Mutations in a minibinder against a B-like cyclin

The target is a B-like cyclin from Mesangiospermae, possibly a single domain of it.

Target sequence: MQACDEDPALHLEFLANYIAELSLLEYSLLSYSPSLIAASAIFLARFVLQPTKYPWNSTLAHYTQYKPSELSECVKTLHRLSSVGPGSNLPSIREKYSQHKYKFVAKKQCPPQIPAEFFRDAAC

Starting binder sequence: SSLLTKLERRVLKRMYALAKRIYKIMDSPLAEGLSKAERESAKAFLKENIERDKKILEEKGWENQ

In silico complex, binder last:
């Protein structure tokens, strides 16, 4: 039984940190507020971990004060960065988060599309 | 939760440091490939981001963490 390696909250934390580090590779993201980038990184991390479930809910919307529609452009930019990955050119962030210490989160498959309904504000 | 707060602080500190570094580059020979207009536009953009992020750091009490 792999109880320590099965901590979903830890996987979420490492993946969200990985995505946030990728955001530093994109000059245009400097114009977004840091809270928006942080919320968007959590949104994308939750989507990657459970692609069939809504990544945002009323609790997250209340706590962050961001509706899912407000995150959509930033999330789409982060999704592009995580999907196109630099390969051999900028490998240090990807190599860091591909280690067992970070639960191999950079190796997780990122679905090529985010369903449009995930950005709708229903029930928020 | 504590993840959101830790992530926001980490992003903010890194954005602030990065914007200051790029601003310094705009005044250096490394920016020789850009026109004067392009350098001044980038500096104006970066200055606005630096001031915004500095204000947030001060408001949150994160400037030394």
């Amino acid at each position: 039984m792999q109880a320590c390696d099965e901590d979903p909250a830890l996987h979420l934390e490492f993946l969200a940190n990985y995505i946030a580090e990728l955001s530093l590779l994109e000059y245009s993201l400097l114009s977004y507020s840091p809270s928006l980038i942080a919320a968007s990184a959590i949104f994308l991390a939750r989507f990657v971990l459970q692609p069939t479930k809504y990544p945002w809910n009323s609790t997250l919307a209340h706590y962050t004060q961001y509706k899912p529609s407000e995150l959509s452009e930033c999330v789409k930019t982060l999704h592009r960065l995580s999907s196109v990955g630099p390969g051999s050119n900028l490998p240090s962030i990807r190599e860091k988060y591909s280690q067992h210490k970070y639960k191999f989160v950079a190796k997780k498959q990122c679905p090529p599309q985010i369903p449009a309904e995930f950005f709708r504000d229903a029930a928020c | 939760s504590s993840l959101l707060t830790k992530l926001e602080r980490r992003v903010l500190k890194r954005m602030y440091a990065l914007a200051k570094r790029i601003y310094k580059i705009m005044d250096s020979p490394l920016a020789e490939g850009l026109s004067k207009a392009e350098r001044e536009s980038a500096k104006a953009f970066l200055k606005e981001n630096i001031e915004r992020d500095k204000k947030i750091l001060e408001e949150k009490g994160w400037e030394n963490q």

All structures and binding effects described here are computed and would need experiments to confirm them.

1. Problem: Is the binder's Leu7Met variant expected to keep, gain or lose binding? Solution: It is likely to lose binding. Leu7, on the binder's first helix, rests against target Ala16, Asn17, Ala20, Ala38 and Ile42. The variant cannot be placed reliably, so its contacts are unknown. Branched leucine may fit this largely nonpolar patch better than flexible methionine. The starting design remains the incumbent.

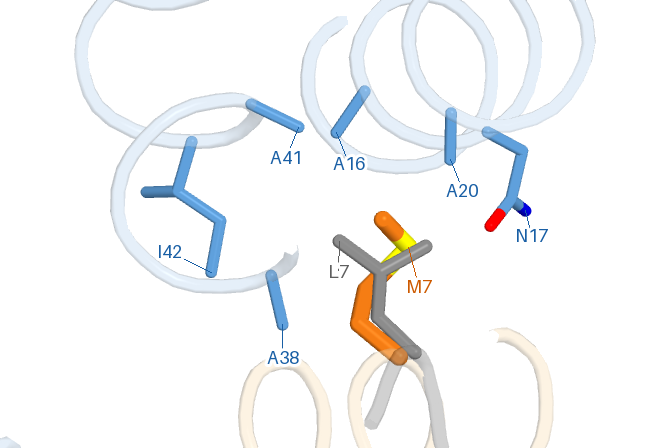
Leu7Met beside target Ala16, Asn17, Ala20, Ala38 and Ile42, with the old side chain gray, the new one orange and target residues blue. Throughout, dashed lines are the polar contacts of just the one model drawn; some don't hold up in repeat predictions, and the text doesn't count them.

2. Problem: Does Lys6Arg make this a weaker binder? Solution: No, it is predicted to be stronger. Either side chain at this first-helix position forms a salt bridge with target Glu13, so the contacts alone do not explain the gain. Arginine's broad guanidinium group may meet the carboxylate at a better angle. Arg6 is carried forward.

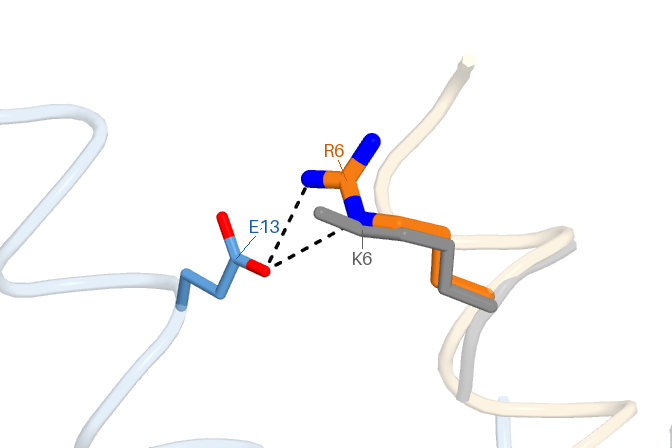
Lys6Arg beside target Glu13.

3. Problem: Would swapping the incumbent for the Leu4Phe variant improve our binder? Solution: Yes, a large improvement is predicted. Leu4, early in the first helix, touches target Ala38, Ile42 and Thr64. Phenylalanine keeps these and also reaches Ser35, Ala39 and Tyr63, suggesting that its wide ring fills space that leucine leaves open. This variant becomes the incumbent.

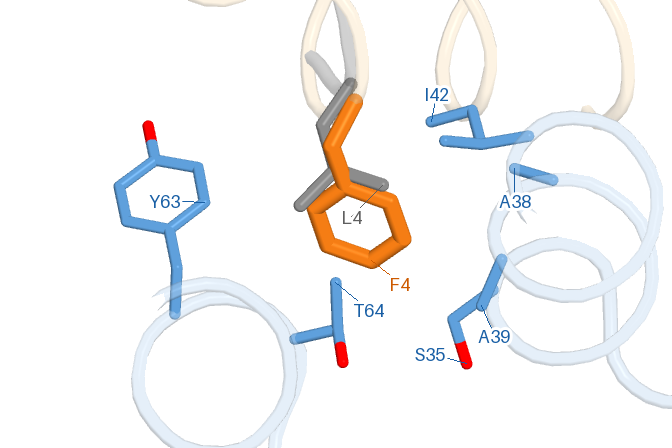
Leu4Phe among target Ser35, Ala38, Ala39, Ile42, Tyr63 and Thr64.

4. Problem: Is Leu12Pro an upgrade over the incumbent? Solution: No, it is modelled as a severe downgrade. Binder Leu12 lies against target Pro34, whereas the variant has no dependable bound arrangement. Proline lacks the backbone hydrogen that a helix needs for hydrogen bonding, so it probably distorts the first helix. Leu12 stays.

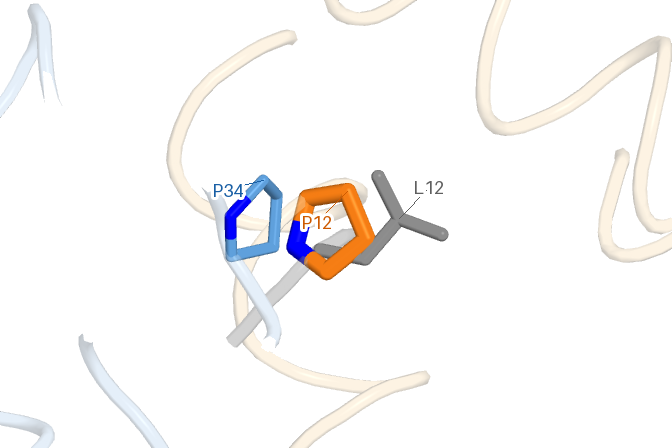
Leu12Pro next to target Pro34.

5. Problem: What is the expected effect of Leu12Tyr together with Arg52Ala? Solution: They are expected to diminish binding. Tyrosine preserves the contact with target Pro34, but alanine gives up the hydrogen bonds that Arg52, on the second helix, makes to the backbone of target Leu30, Ser31 and Tyr32. Binder Leu46, Asn49 and Ile56 also lose contacts, although Glu8 gains a hydrogen bond to target Ser35. A loosened second helix is a plausible cause, but neither mutation is isolated. Both are dropped.

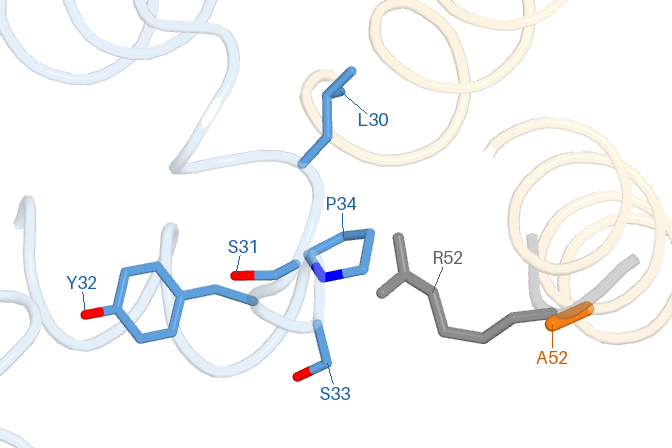
Arg52Ala beside the target stretch from Leu30 to Pro34.

6. Problem: Should a variant with Ser2Leu and Met15Thr keep, gain or lose binding? Solution: A loss is predicted. Ser2, in the binder's opening loop, touches target Tyr63, while leucine finds no lasting partner. On the first helix, Met15 meets target Leu30, Pro34 and Ile37, of which threonine retains only Leu30. The cost cannot be assigned to either mutation, and the incumbent stands.

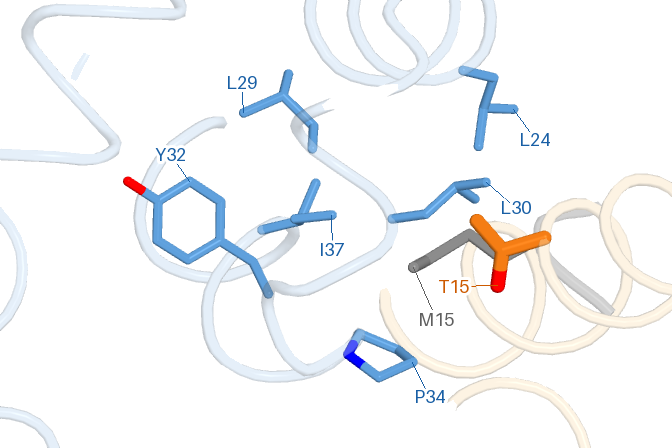
Met15Thr with nearby target residues, including Leu30, Pro34 and Ile37.

7. Problem: Do Phe4Glu and Asp53Thr together weaken the binder? Solution: Yes, it is predicted to be much weaker. In the incumbent, Phe4 nestles by target Ala38, Ile42 and Tyr63, while Asp53 on the second helix only grazes target Pro34. No trustworthy complex emerges for the variant. Putting a charge into the ring's largely nonpolar site is probably costly, though this pair cannot separate the effects. Neither is kept.

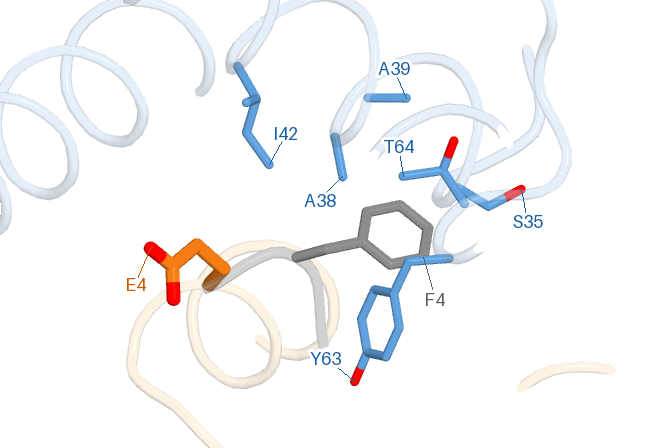
Phe4Glu, with the variant laid onto the incumbent's pose, near target Ala38, Ile42, Tyr63 and Thr64.

8. Problem: Would trading the incumbent for Arg14Leu improve binding? Solution: No, the prediction is a lateral change. Arg14, on the first helix, forms a salt bridge with target Glu21 and touches Leu24, but also sits near the target's positive Lys96. Leucine keeps only the Leu24 contact. Lost attraction and relieved repulsion may roughly cancel, or the salt bridge may simply contribute little. The incumbent is unchanged.

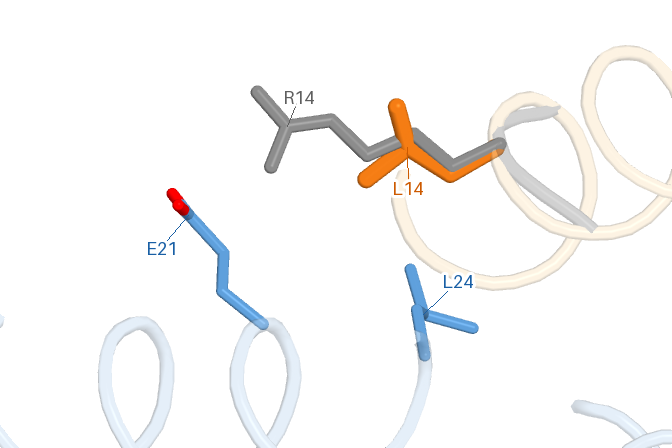
Arg14Leu beside target Glu21 and Leu24.

9. Problem: Does Glu8Thr count as an upgrade? Solution: No, it is a large predicted downgrade. Glu8, on the first helix, leans on target Ser35, and threonine touches both Ser35 and Pro34, so the local contacts do not explain the drop. Farther off, binder Leu46 parts from target Tyr27, and binder Ile56 from target Pro34. Threonine branches close to the backbone and suits helices poorly, which may shift how the binder sits. Glu8 stays.

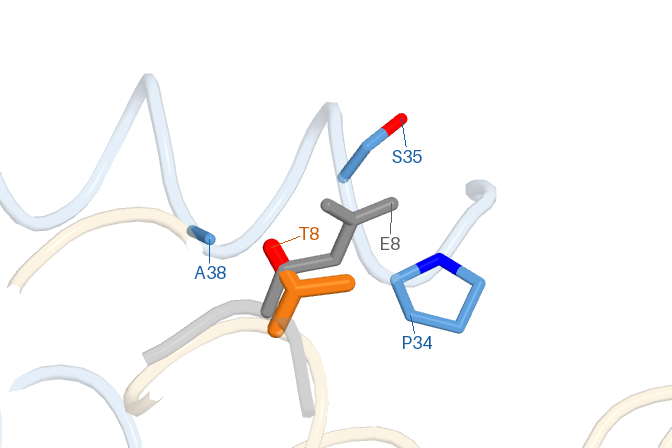
Glu8Thr near target Pro34, Ser35 and Ala38.

10. Problem: What should we expect from Glu8Gln combined with Phe45Ala? Solution: Binding is expected to diminish. Glutamine holds glutamate's contact with target Ser35. On the second helix, Phe45 covers target Tyr27, Leu30 and Ser31, none of which alanine steadily reaches, and binder Leu46, Asn49 and Ile56 lose contacts too. Removing the ring is a plausible cause, but the lost charge at position 8 may also matter. The pair is set aside.

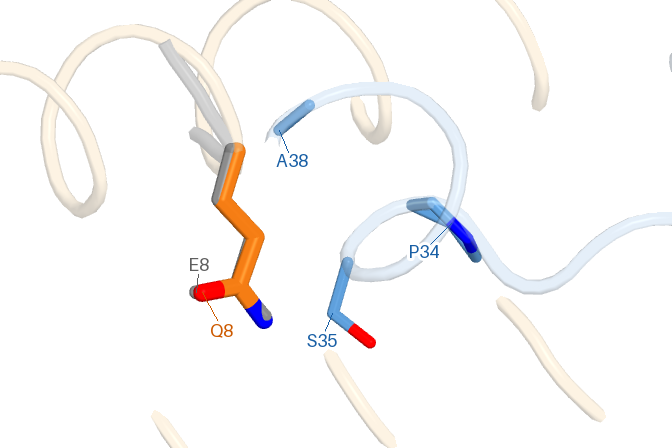
Glu8Gln near target Pro34, Ser35 and Ala38.

11. Problem: Is Phe4Met likely to keep, gain or lose binding? Solution: It is likely to lose binding. Methionine reaches the same target residues as phenylalanine, including Ala38, Ile42 and Tyr63, so the identity of the partners cannot explain the result. A rigid, flat ring presumably fills this site more snugly and gives up less freedom of movement on binding. Phe4 remains.

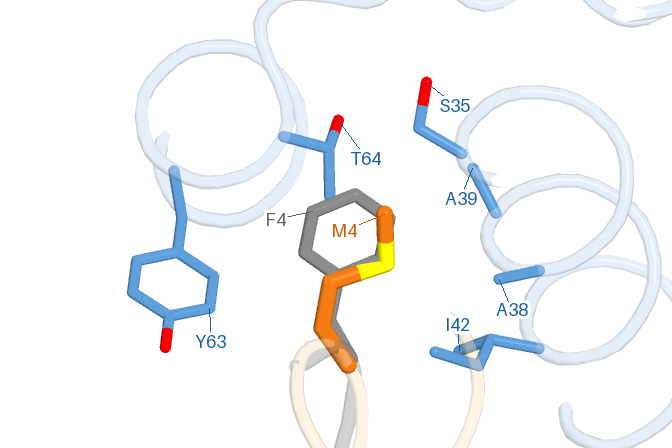
Phe4Met among target Ser35, Ala38, Ala39, Ile42, Tyr63 and Thr64.

12. Problem: Does Asn49Met leave us with a weaker binder? Solution: No, it is modelled as stronger. Asn49, on the second helix, touches target Leu30, and methionine extends that contact to Ser31. A longer, nonpolar side chain is probably a better neighbour for the target's leucine than a polar amide is. Met49 joins Phe4 and Arg6 in the incumbent.

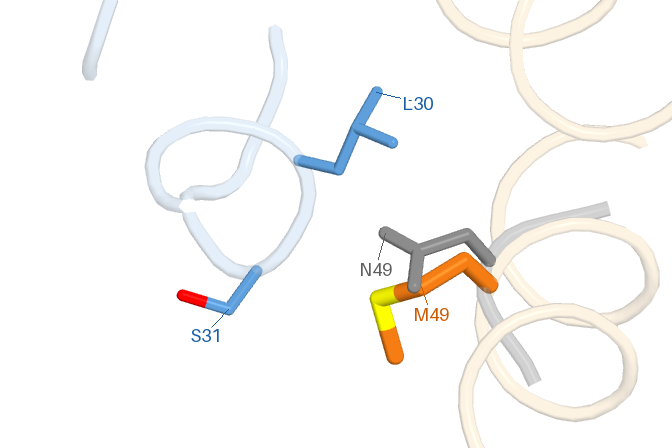
Asn49Met beside target Leu30 and Ser31.

13. Problem: Would a variant with Arg6Lys and Arg52Ala improve on the incumbent? Solution: No, a major setback is predicted. Lys6 still pairs with target Glu13, but Ala52 loses the hydrogen bonds to the backbone of target Leu30, Ser31 and Tyr32. Binder Ser2, Phe45 and Met49 also shed contacts. Lysine trails arginine in variant 2, and Arg52Ala accompanies a loss in variant 5, so both may contribute. Both arginines stay.

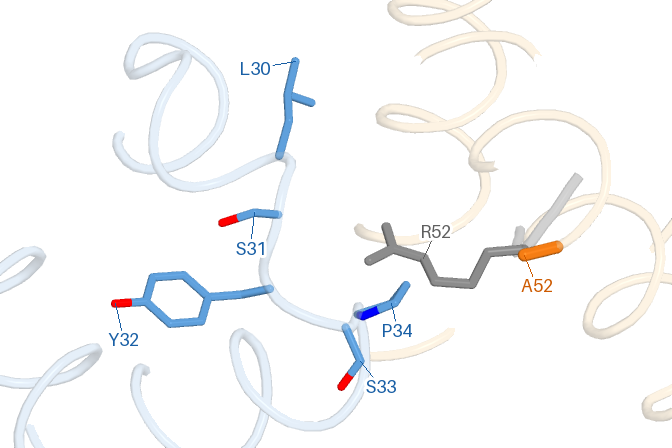
Arg52Ala with target Leu30, Ser31, Tyr32, Ser33 and Pro34.

14. Problem: Is Phe4Glu on its own an upgrade? Solution: No, it is computed to be a steep downgrade. Glutamate touches target Ile42, Leu60 and Thr64 but abandons Ser35, Ala38, Ala39 and Tyr63, and binder Ser2 also leaves target Tyr63. This mutation therefore does great harm even without Asp53Thr, probably because it removes the ring and pulls a carboxylate away from water with no opposite charge to meet it. The incumbent holds.

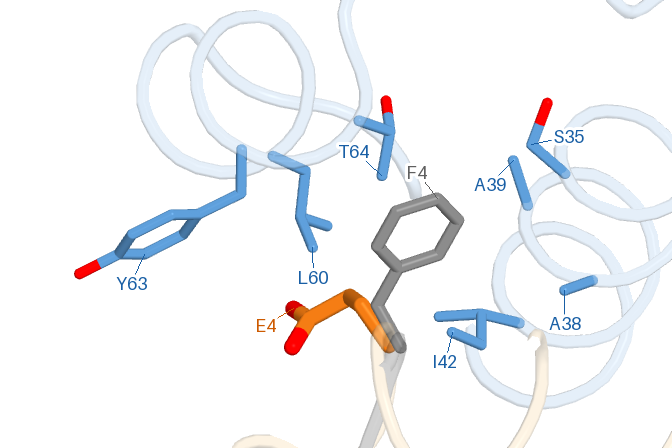
Phe4Glu with target residues including Ala38, Ile42, Leu60, Tyr63 and Thr64.

15. Problem: What effect should Arg14Gln have on binding? Solution: It is expected to have essentially none. Glutamine lets go of target Glu21 while staying against Leu24. As with leucine at this position, the result suggests that the salt bridge brings little net benefit. The incumbent is retained.

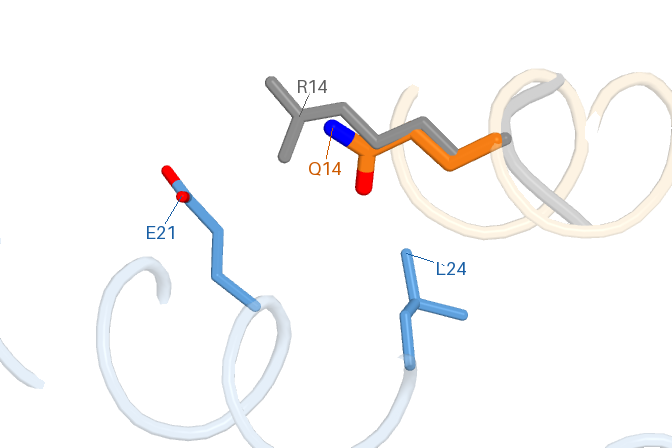
Arg14Gln beside target Glu21 and Leu24.

16. Problem: With Met15His and Lys24Arg, does the binder keep, gain or lose binding? Solution: It is predicted to keep about the same binding. Histidine retains target Leu30 and Pro34, trades Ile37 for Leu24, and hydrogen bonds to the backbone of Leu30 and Tyr32. Meanwhile, binder Met49 loses its contacts and Arg52 loses its bond to target Leu30, so gains and losses may balance. Binder position 24, on the first helix, has no steady partner with either side chain. Neither mutation is adopted.

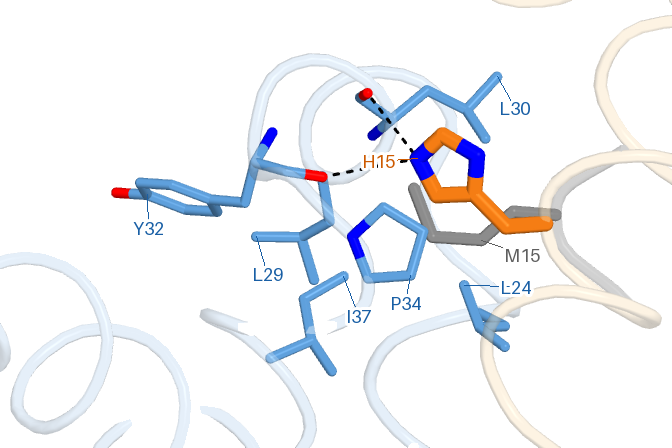
Met15His among target Leu24, Leu30, Tyr32, Pro34 and Ile37.

17. Problem: Does combining Arg14Gln with Met15Asn weaken the binder? Solution: No, predicted binding is stronger. Gln14 gives up the salt bridge to target Glu21 and still touches Leu24, but now hydrogen bonds to Ser23 and the backbone of Ala20. Asn15 keeps target Leu30 while releasing Pro34 and Ile37. Since Arg14Gln alone is neutral, Met15Asn appears to help in its company, perhaps by letting glutamine settle into those bonds. Asn15 is untested alone, and both mutations enter the incumbent.

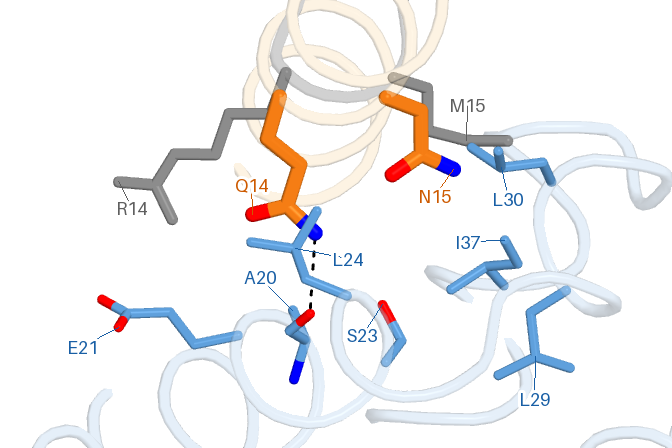
Arg14Gln and Met15Asn with target residues including Ala20, Ser23, Leu24 and Leu30.

18. Problem: Is Leu3Ile an upgrade over the incumbent? Solution: No, it is modelled as a sideways move. Leu3, at the start of the first helix, touches target Leu12, Glu13 and Ile42. Isoleucine is similarly nonpolar and loses only Ile42, a contact that seems to matter little from this position. Leu3 stays.

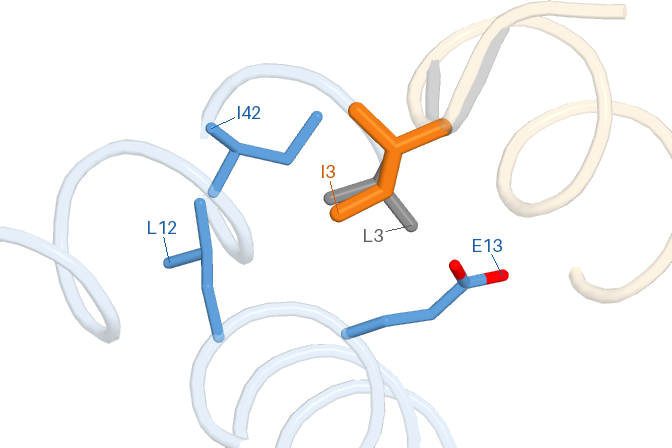
Leu3Ile beside target Leu12, Glu13 and Ile42.

The best design overall is variant 17, which carries Leu4Phe, Lys6Arg, Arg14Gln, Met15Asn and Asn49Met. It ranks far above the start in predicted binding, and its interface is modelled with confidence.

Final binder sequence: SSLFTRLERRVLKQNYALAKRIYKIMDSPLAEGLSKAERESAKAFLKEMIERDKKILEEKGWENQ

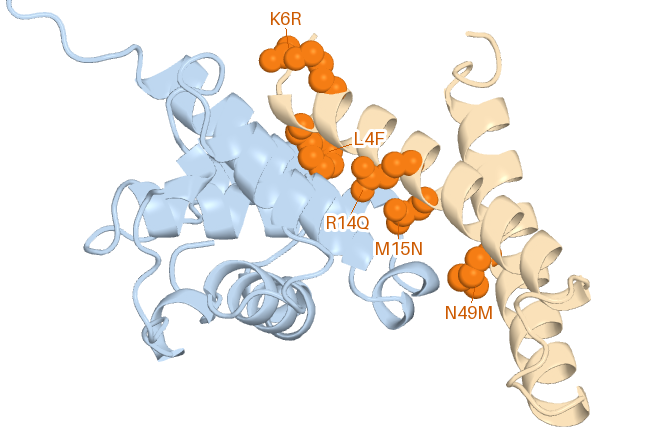
The whole final complex, with the target pale blue, the binder pale orange and side chains that differ from the start as orange spheres.

What does this target want from a binder? On the binder's first helix, the predictions favor an aromatic ring at position 4, against target Ala38, Ile42 and Tyr63, where phenylalanine outperforms leucine, methionine and glutamate. They prefer leucine to methionine at position 7, and arginine to lysine at position 6, opposite target Glu13. Position 14 needs no positive charge and does best as glutamine paired with Asn15, while position 3 accepts leucine or isoleucine.

On the binder's second helix, the predictions favor nonpolar methionine at position 49, against target Leu30 and Ser31. They also support keeping the Phe45 ring and the hydrogen bonds from Arg52 to the target backbone, although that evidence comes only from paired mutations. The changes they most clearly discourage in the binder are a negative charge at position 4, threonine at position 8 and proline at position 12.